The nanobody covered a largely helical surface of a PadR family transcriptional regulator from Halobacteria, where aromatic side chains lay among charged and small polar ones. All structures and binding effects described here were predicted by computation, and none was measured in a laboratory.

The target sequence, possibly a single domain of the protein, was: MATFTGFQRDQLMVIAGLDNPSGQALKEDLEKEYDSEINHGRLYPNLDTLVYSGFVEKGTIDRRTNSHQITEEGRSALTDHLEWEQQYF

The starting nanobody, numbered sequentially rather than by an antibody scheme, was: EVQLVESGGGLVQTGGSLRLSCTASGSISSFDSMGWYRQVPGTQYELVAGILSNGRIGYEDSVKGRFTISRDNAKNTLYLQMNSLKPEDTGMYYCAGLRLYSDLASWGQGTQVTVSS

The two are predicted to dock like this:
Amino acid sequence: MATFTGFQRDQLMVIAGLDNPSGQALKEDLEKEYDSEINHGRLYPNLDTLVYSGFVEKGTIDRRTNSHQITEEGRSALTDHLEWEQQYF
Amino acid sequence: EVQLVESGGGLVQTGGSLRLSCTASGSISSFDSMGWYRQVPGTQYELVAGILSNGRIGYEDSVKGRFTISRDNAKNTLYLQMNSLKPEDTGMYYCAGLRLYSDLASWGQGTQVTVSS
Repeated sequence: MATFTGFQRDQLMVIAGLDNPSGQALKEDLEKEYDSEINHGRLYPNLDTLVYSGFVEKGTIDRRTNSHQITEEGRSALTDHLEWEQQYF
Repeated sequence: EVQLVESGGGLVQTGGSLRLSCTASGSISSFDSMGWYRQVPGTQYELVAGILSNGRIGYEDSVKGRFTISRDNAKNTLYLQMNSLKPEDTGMYYCAGLRLYSDLASWGQGTQVTVSS
């Protein structure tokens, strides 16, 4: 069973590599990689799905801004996916 | 393409209750995740409550204990029961869903909730 989509995997990977990023910081890094805009209507439902799945923990940077940190479950799911991909390289 | 249509919004006094409905034009079971979002004009969308196909549910802290998300697969409808409403709950409420194996969210047009003091 698929654990997450390609876009969600990319979100999770970027979150794992940044230090407790905001949604805006995540968006900016993804847009740089994709070389295209990512609208809020695509970004946040996917990010929130990762939170509900237990792969991302939401915190607070300030009263207006949330932070995002990969969980142990999220890190494990990413690792499992990478191992699956290696079967084909 | 599955369309989502919200209903049940309106004007209610502080302390009152509303039940929002989100009806899908196709099978709601095709969504891996669904949620209710709200927006006060000039602000960002705020997730209110979400539900996964496996039954996991999450709530924004400010609504926990007052709001209940649920879905009825037979009626292809997602619900948000809102109790003990406060003026700060005022906003446009949207239903959104992600289909299994898709990262393109479906969004409804929204339903207005206004809570008077």

Each candidate was made from the incumbent, the best design so far, and compared with it. Every swap was in the nanobody.

Consider first D103T, which removed a CDR3 aspartate that lay against the target's F7, formed a salt bridge with its R42 and made a backbone hydrogen bond with its N46. Predicted binding worsened. The candidate could not be placed reliably on the target, but neutral threonine cannot form a salt bridge, which was a likely cost.

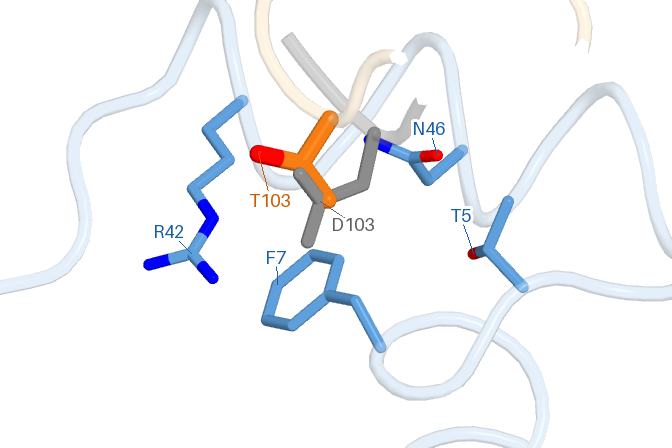
D103T is shown with the target's F7, R42 and N46, with the old side chain gray, the new one orange and target residues blue. In every panel, a dashed line is a polar contact in that particular model; the text goes by what most predictions agree on, which may be fewer bonds.

The next candidate paired G50A in CDR2 with Y101D in CDR3. The glycine had a backbone hydrogen bond with the target's Y52, and the tyrosine rested on the target's A2. Modelled binding with the pair declined. No dependable pose emerged, and neither swap could be blamed alone.

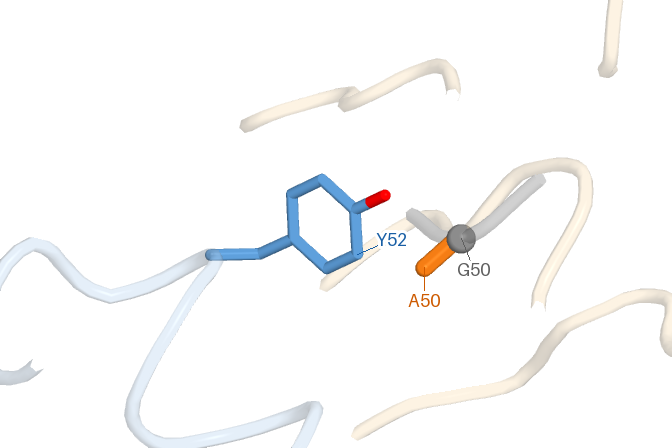
G50A is shown with the target's Y52.

R56E reversed the charge of a CDR2 arginine that hydrogen-bonded to the backbone of the target's Y52. Relative to the incumbent, it was predicted to bind worse. Its placement was uncertain, although a carboxylate would be a poor partner for a backbone carbonyl and might be unwelcome on this acidic target.

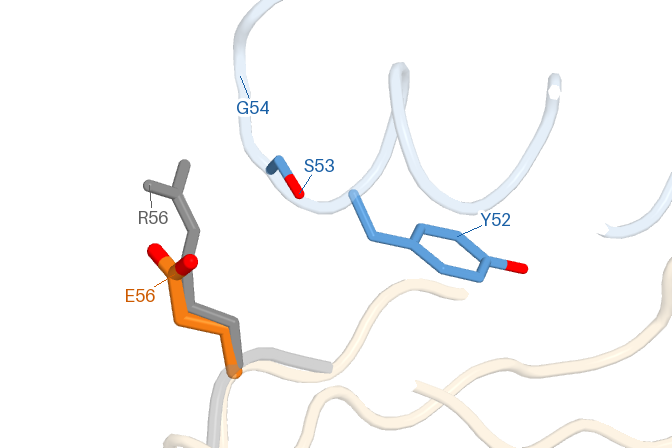
R56E, laid onto the earlier design's pose, is shown with the target's Y52, S53 and G54.

G50N and A105I enlarged the glycine bonded to the target's Y52 and a CDR3 alanine seated on the target's P45. Where both were made, computed affinity slipped. Crowding was possible at either site, but without a credible pose the cause stayed open.

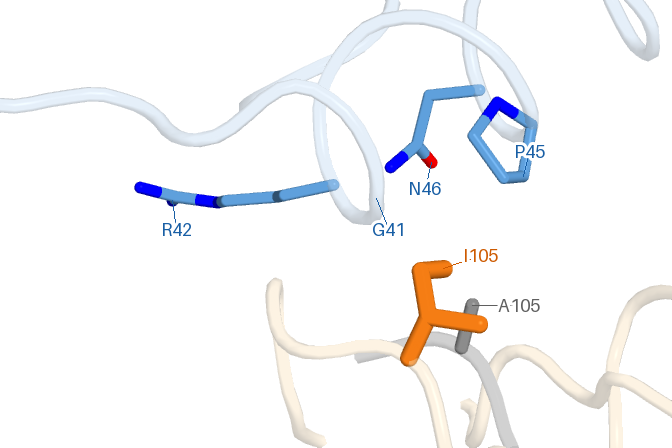
A105I is shown with the target's G41, R42, P45 and N46.

G58H added a side chain at a CDR2 position that only grazed the target's Y52. For this variant, binding was expected to be stronger than the incumbent's. The histidine packed against the target's V51 and Y52, and the nanobody's S33 also reached that tyrosine, while its G50 lost the backbone hydrogen bond. The added ring contact apparently outweighed that loss, and G58H was carried forward.

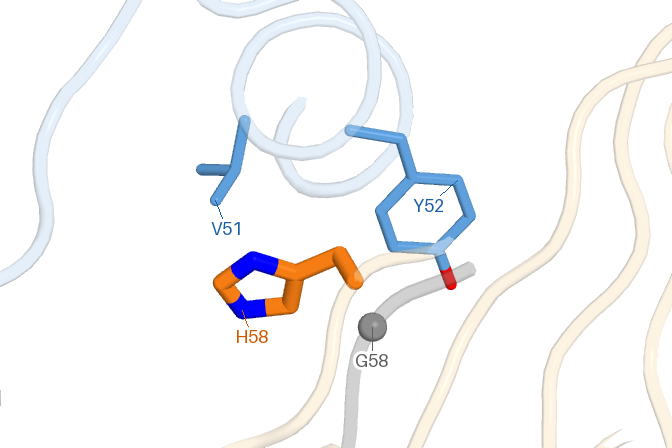
G58H is shown with the target's V51 and Y52.

G50I and Y101G followed, when the glycine only brushed the target's Y52 and the CDR3 tyrosine had no lasting contact. Predicted binding to the target was improved. I50 lay against the target's D48 and Y52, and G101 skimmed its T5, although the nanobody's S33 and R56 lost their contacts with that tyrosine. Isoleucine plausibly filled space beside the ring. The earlier alanine and asparagine offered less nonpolar surface, but they also had different partner swaps and lacked H58. Both swaps were kept.

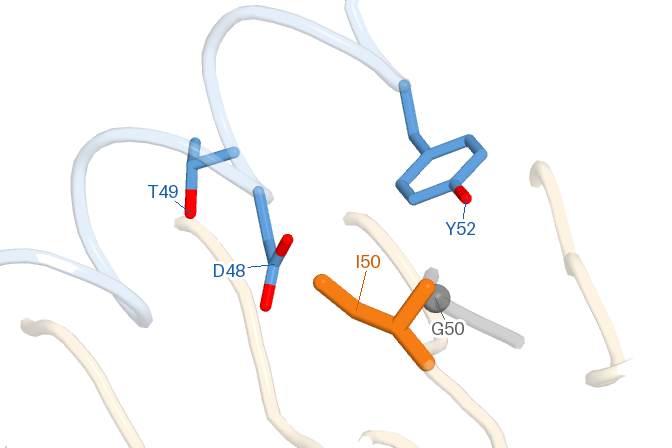
G50I is shown with the target's D48, T49 and Y52.

Consider next L104V, which shortened a CDR3 leucine at the fringe of the target's R42. It left modelled binding about the same. Valine made no persistent contact, suggesting that the leucine had contributed little, and the incumbent stayed.

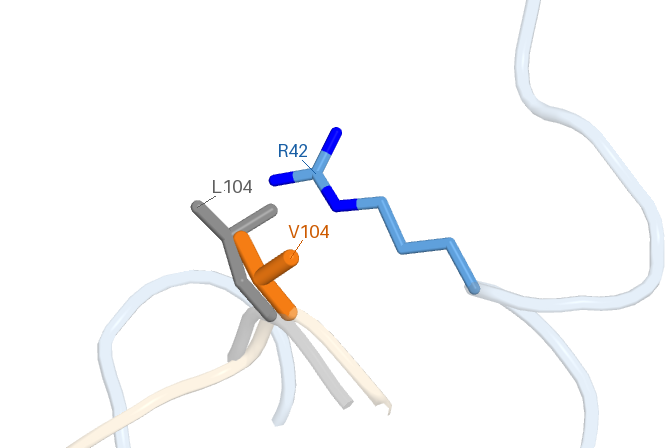
L104V is shown with the target's R42.

D32E in CDR1 and L100F in CDR3 altered residues in light contact with the target's T49 and T3, respectively. Computed binding with these swaps improved. E32 settled against the target's T49, while F100 found no regular partner. Glutamate's additional methylene may have supplied the necessary reach, although the swaps were not tested separately. This became the incumbent.

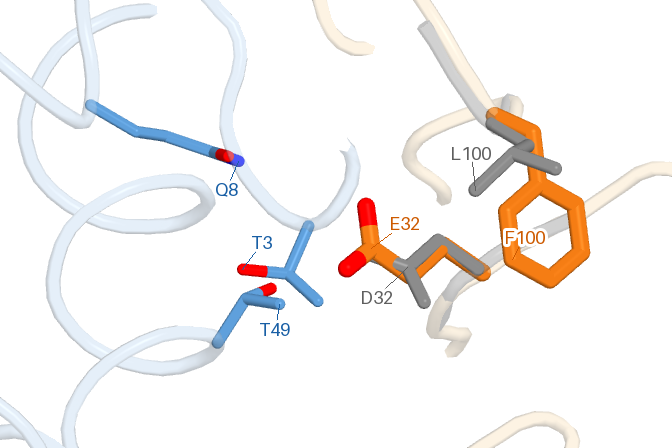
D32E and L100F are shown with the target's T3, Q8 and T49.

L52A and L98I changed two leucines, one in CDR2 covering the target's Y52 and S53, the other in CDR3 against its N46. Relative to the incumbent, the candidate was predicted to bind far worse. It had no trustworthy pose. Alanine offers less packing surface and isoleucine branches nearer the backbone, so either might have spoiled a close fit.

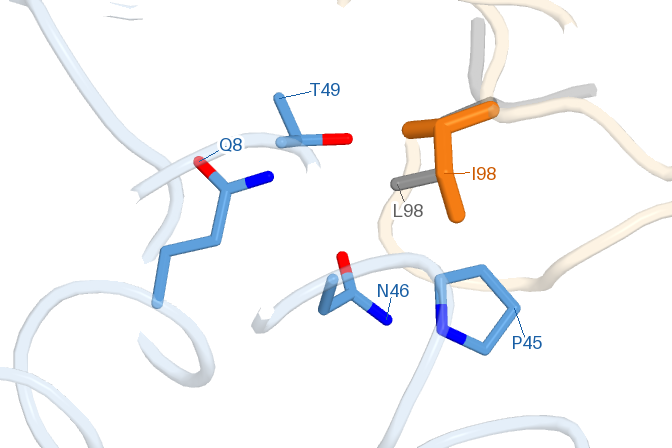
L98I is shown with the target's Q8, P45, N46 and T49.

E32D shortened the glutamate resting on the target's T49, while S102D placed a charge on a CDR3 residue near the target's T5 and N46. Where these swaps were made, predicted affinity fell. D32 made only glancing contact with the target's T49, as did D102 with its T5. This again suggested that length mattered at nanobody position 32, though the new charge may have contributed.

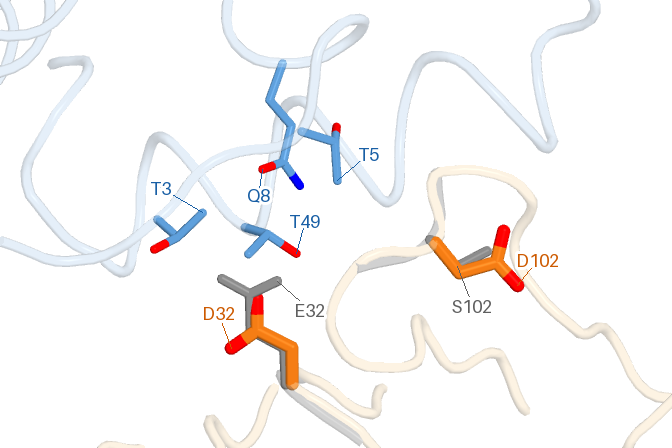
E32D and S102D are shown with the target's T3, T5, Q8 and T49.

L52G removed the side chain covering the target's Y52 and S53, and S102L enlarged the serine bordering its T5 and N46. For this variant, binding was expected to be far weaker than the incumbent's. G52 scarcely reached the target's Y52, and L102 remained peripheral. The nanobody's E32 and S33 lost packing on the target's T49, and its L47 left the target's Y52. New packing by the nanobody's S33, Y37 and R56 evidently did not compensate. Both candidates that trimmed L52 thus pointed to a need for its bulk, though neither isolated it.

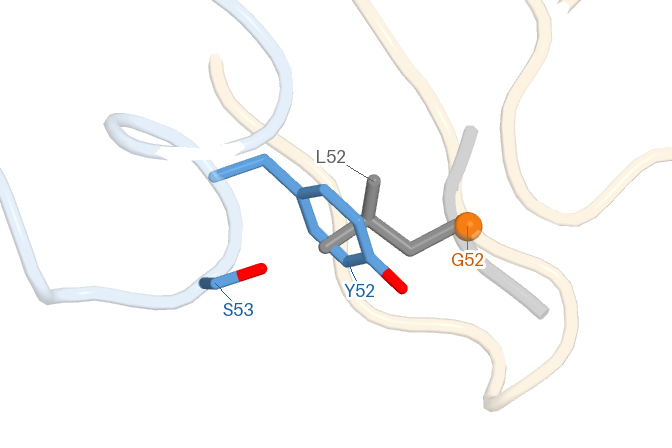
L52G is shown with the target's Y52 and S53.

D103R reversed the charge of the aspartate paired with the target's R42. Modelled binding to the target was severely impaired. The arginine retained the packing on the target's F7 and the backbone hydrogen bond with its N46, but put a positive charge beside its R42. Together with D103T, this implied that the negative charge was what mattered.

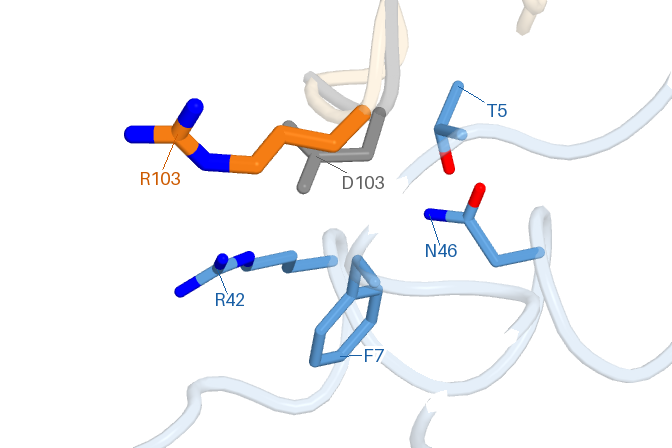
D103R is shown with the target's F7, R42 and N46.

Consider then I50G with H58R. The isoleucine lay against the target's D48 and Y52, while the histidine both packed against and hydrogen-bonded to that tyrosine. Predicted binding worsened sharply. G50 regained its backbone hydrogen bond and R58 contacted the target's V51 and Y52, but the nanobody shifted. Its S33 lost packing on the target's T49, its L52 left the target's S53, and its W107 lost a hydrogen bond to the backbone of the target's G41. The two replaced side chains may together have held the interface in register.

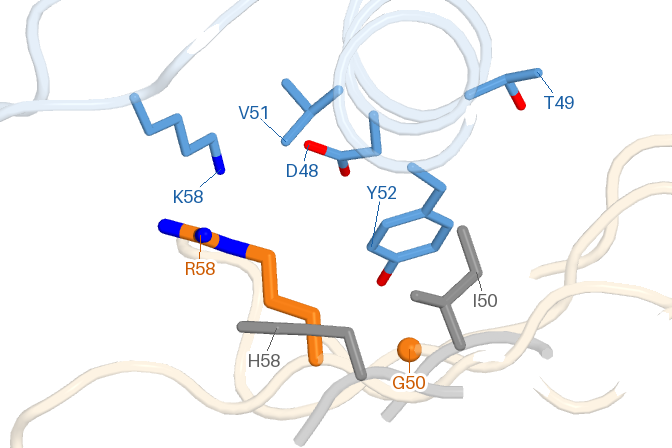
H58R and I50G are shown with the target's D48, T49, V51, Y52 and K58.

I57K charged a CDR2 position with no consistent target contact, and H58M replaced the histidine bonded to the target's Y52. Computed binding with the pair deteriorated greatly. No reliable pose was found. Methionine lacks histidine's ring and hydrogen-bonding nitrogens, but the lysine might also have disturbed the loop.

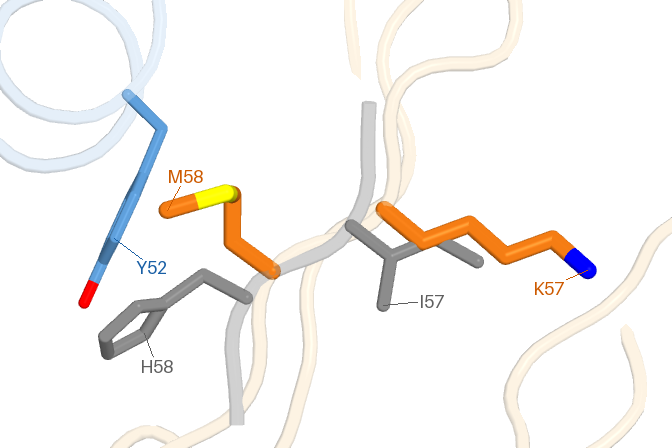
H58M and I57K are shown with the target's Y52.

L98F and G101A enlarged the CDR3 leucine against the target's N46 and the glycine skimming its T5. Relative to the incumbent, the candidate was predicted to bind much worse. Its placement was unresolved. As with L98I, a poor fit in place of leucine was conceivable, as was a loss of the glycine's flexibility.

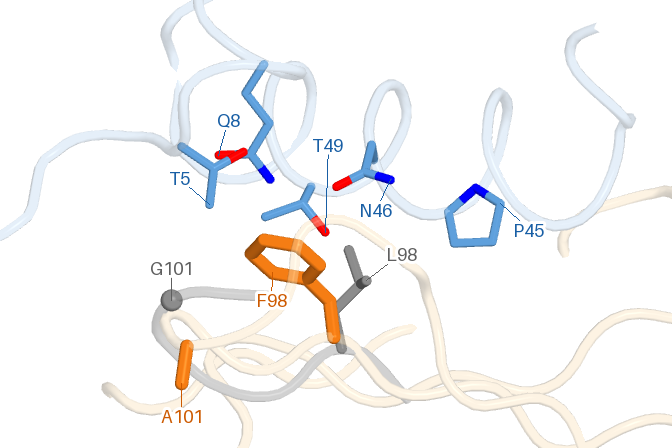
L98F and G101A are shown with the target's T5, Q8, P45, N46 and T49.

R56N shortened an arginine that by then made only marginal contact with the target's Y52 and S53. Where this swap was made, modelled affinity was preserved. Asparagine had no stable contact, so the arginine seemed dispensable in this design, and the earlier glutamate may have suffered from its negative charge. The incumbent was retained.

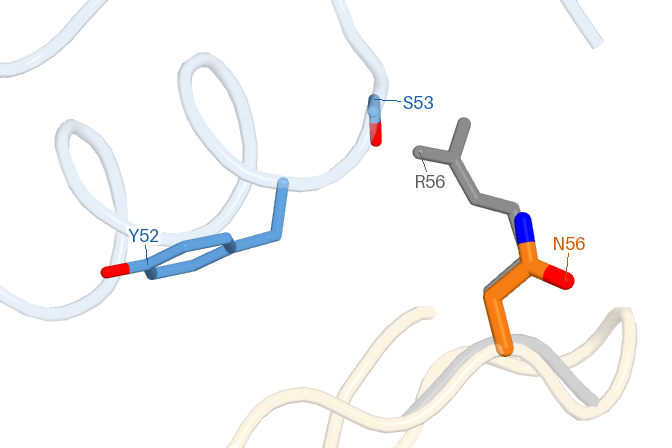
R56N is shown with the target's Y52 and S53.

R99Q and L104Q replaced a CDR3 arginine with no sustained target contact and the leucine at the edge of the target's R42. For this variant, binding was expected to be stronger than the incumbent's. Q99 still lacked a partner and Q104 only brushed the target's R42, so the contacts did not explain the gain. Both swaps were adopted.

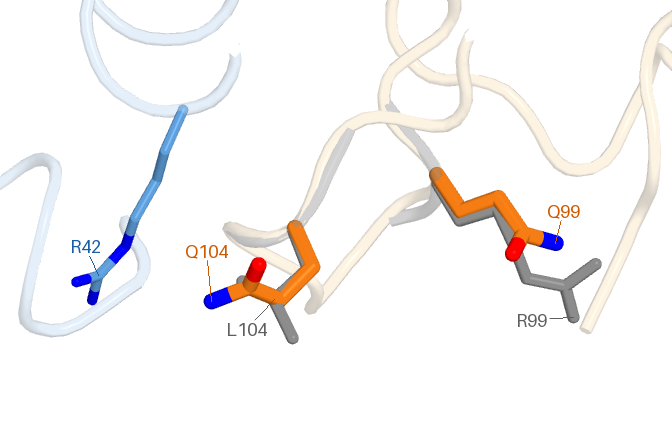
L104Q and R99Q are shown with the target's R42.

That candidate was the best overall, with a confidently modelled interface and predicted binding far better than the starting design's. It carried D32E, G50I, G58H, R99Q, L100F, Y101G and L104Q: EVQLVESGGGLVQTGGSLRLSCTASGSISSFESMGWYRQVPGTQYELVAIILSNGRIHYEDSVKGRFTISRDNAKNTLYLQMNSLKPEDTGMYYCAGLQFGSDQASWGQGTQVTVSS

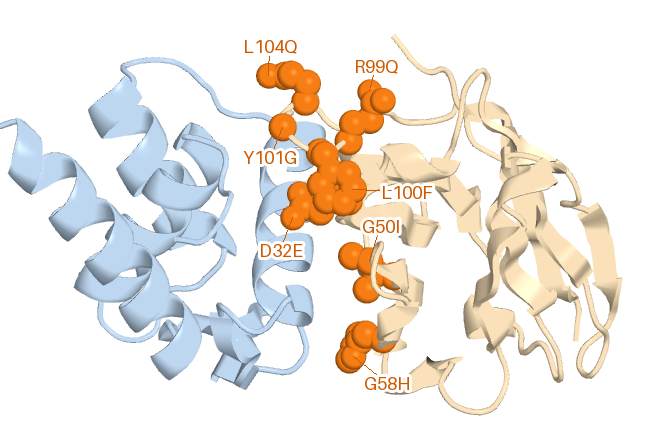
The final complex is shown with the target pale blue, the nanobody pale orange and the side chains that differ from the start as orange spheres.

The predictions favored a binder that surrounded the target's Y52 with nonpolar side chains, here L47, I50 and L52, and with a ring able to hydrogen-bond, H58. They also favored an acidic residue at nanobody position 103, facing the target's R42. More tentatively, they preferred glutamate at position 32 against the target's T49 and leucine at 98 against its N46. The nanobody's S33, Y37 and W107, never varied, supplied hydrogen bonds to the target's T49, D48 and G41, respectively, while its A105 and W107 covered the target's P45. Nanobody positions 56 and 104 tolerated some neutral replacements. The changes to avoid were removing or reversing the charge at 103, introducing an acid at 56 and, on the evidence of paired swaps, shrinking L52 or replacing H58 or L98.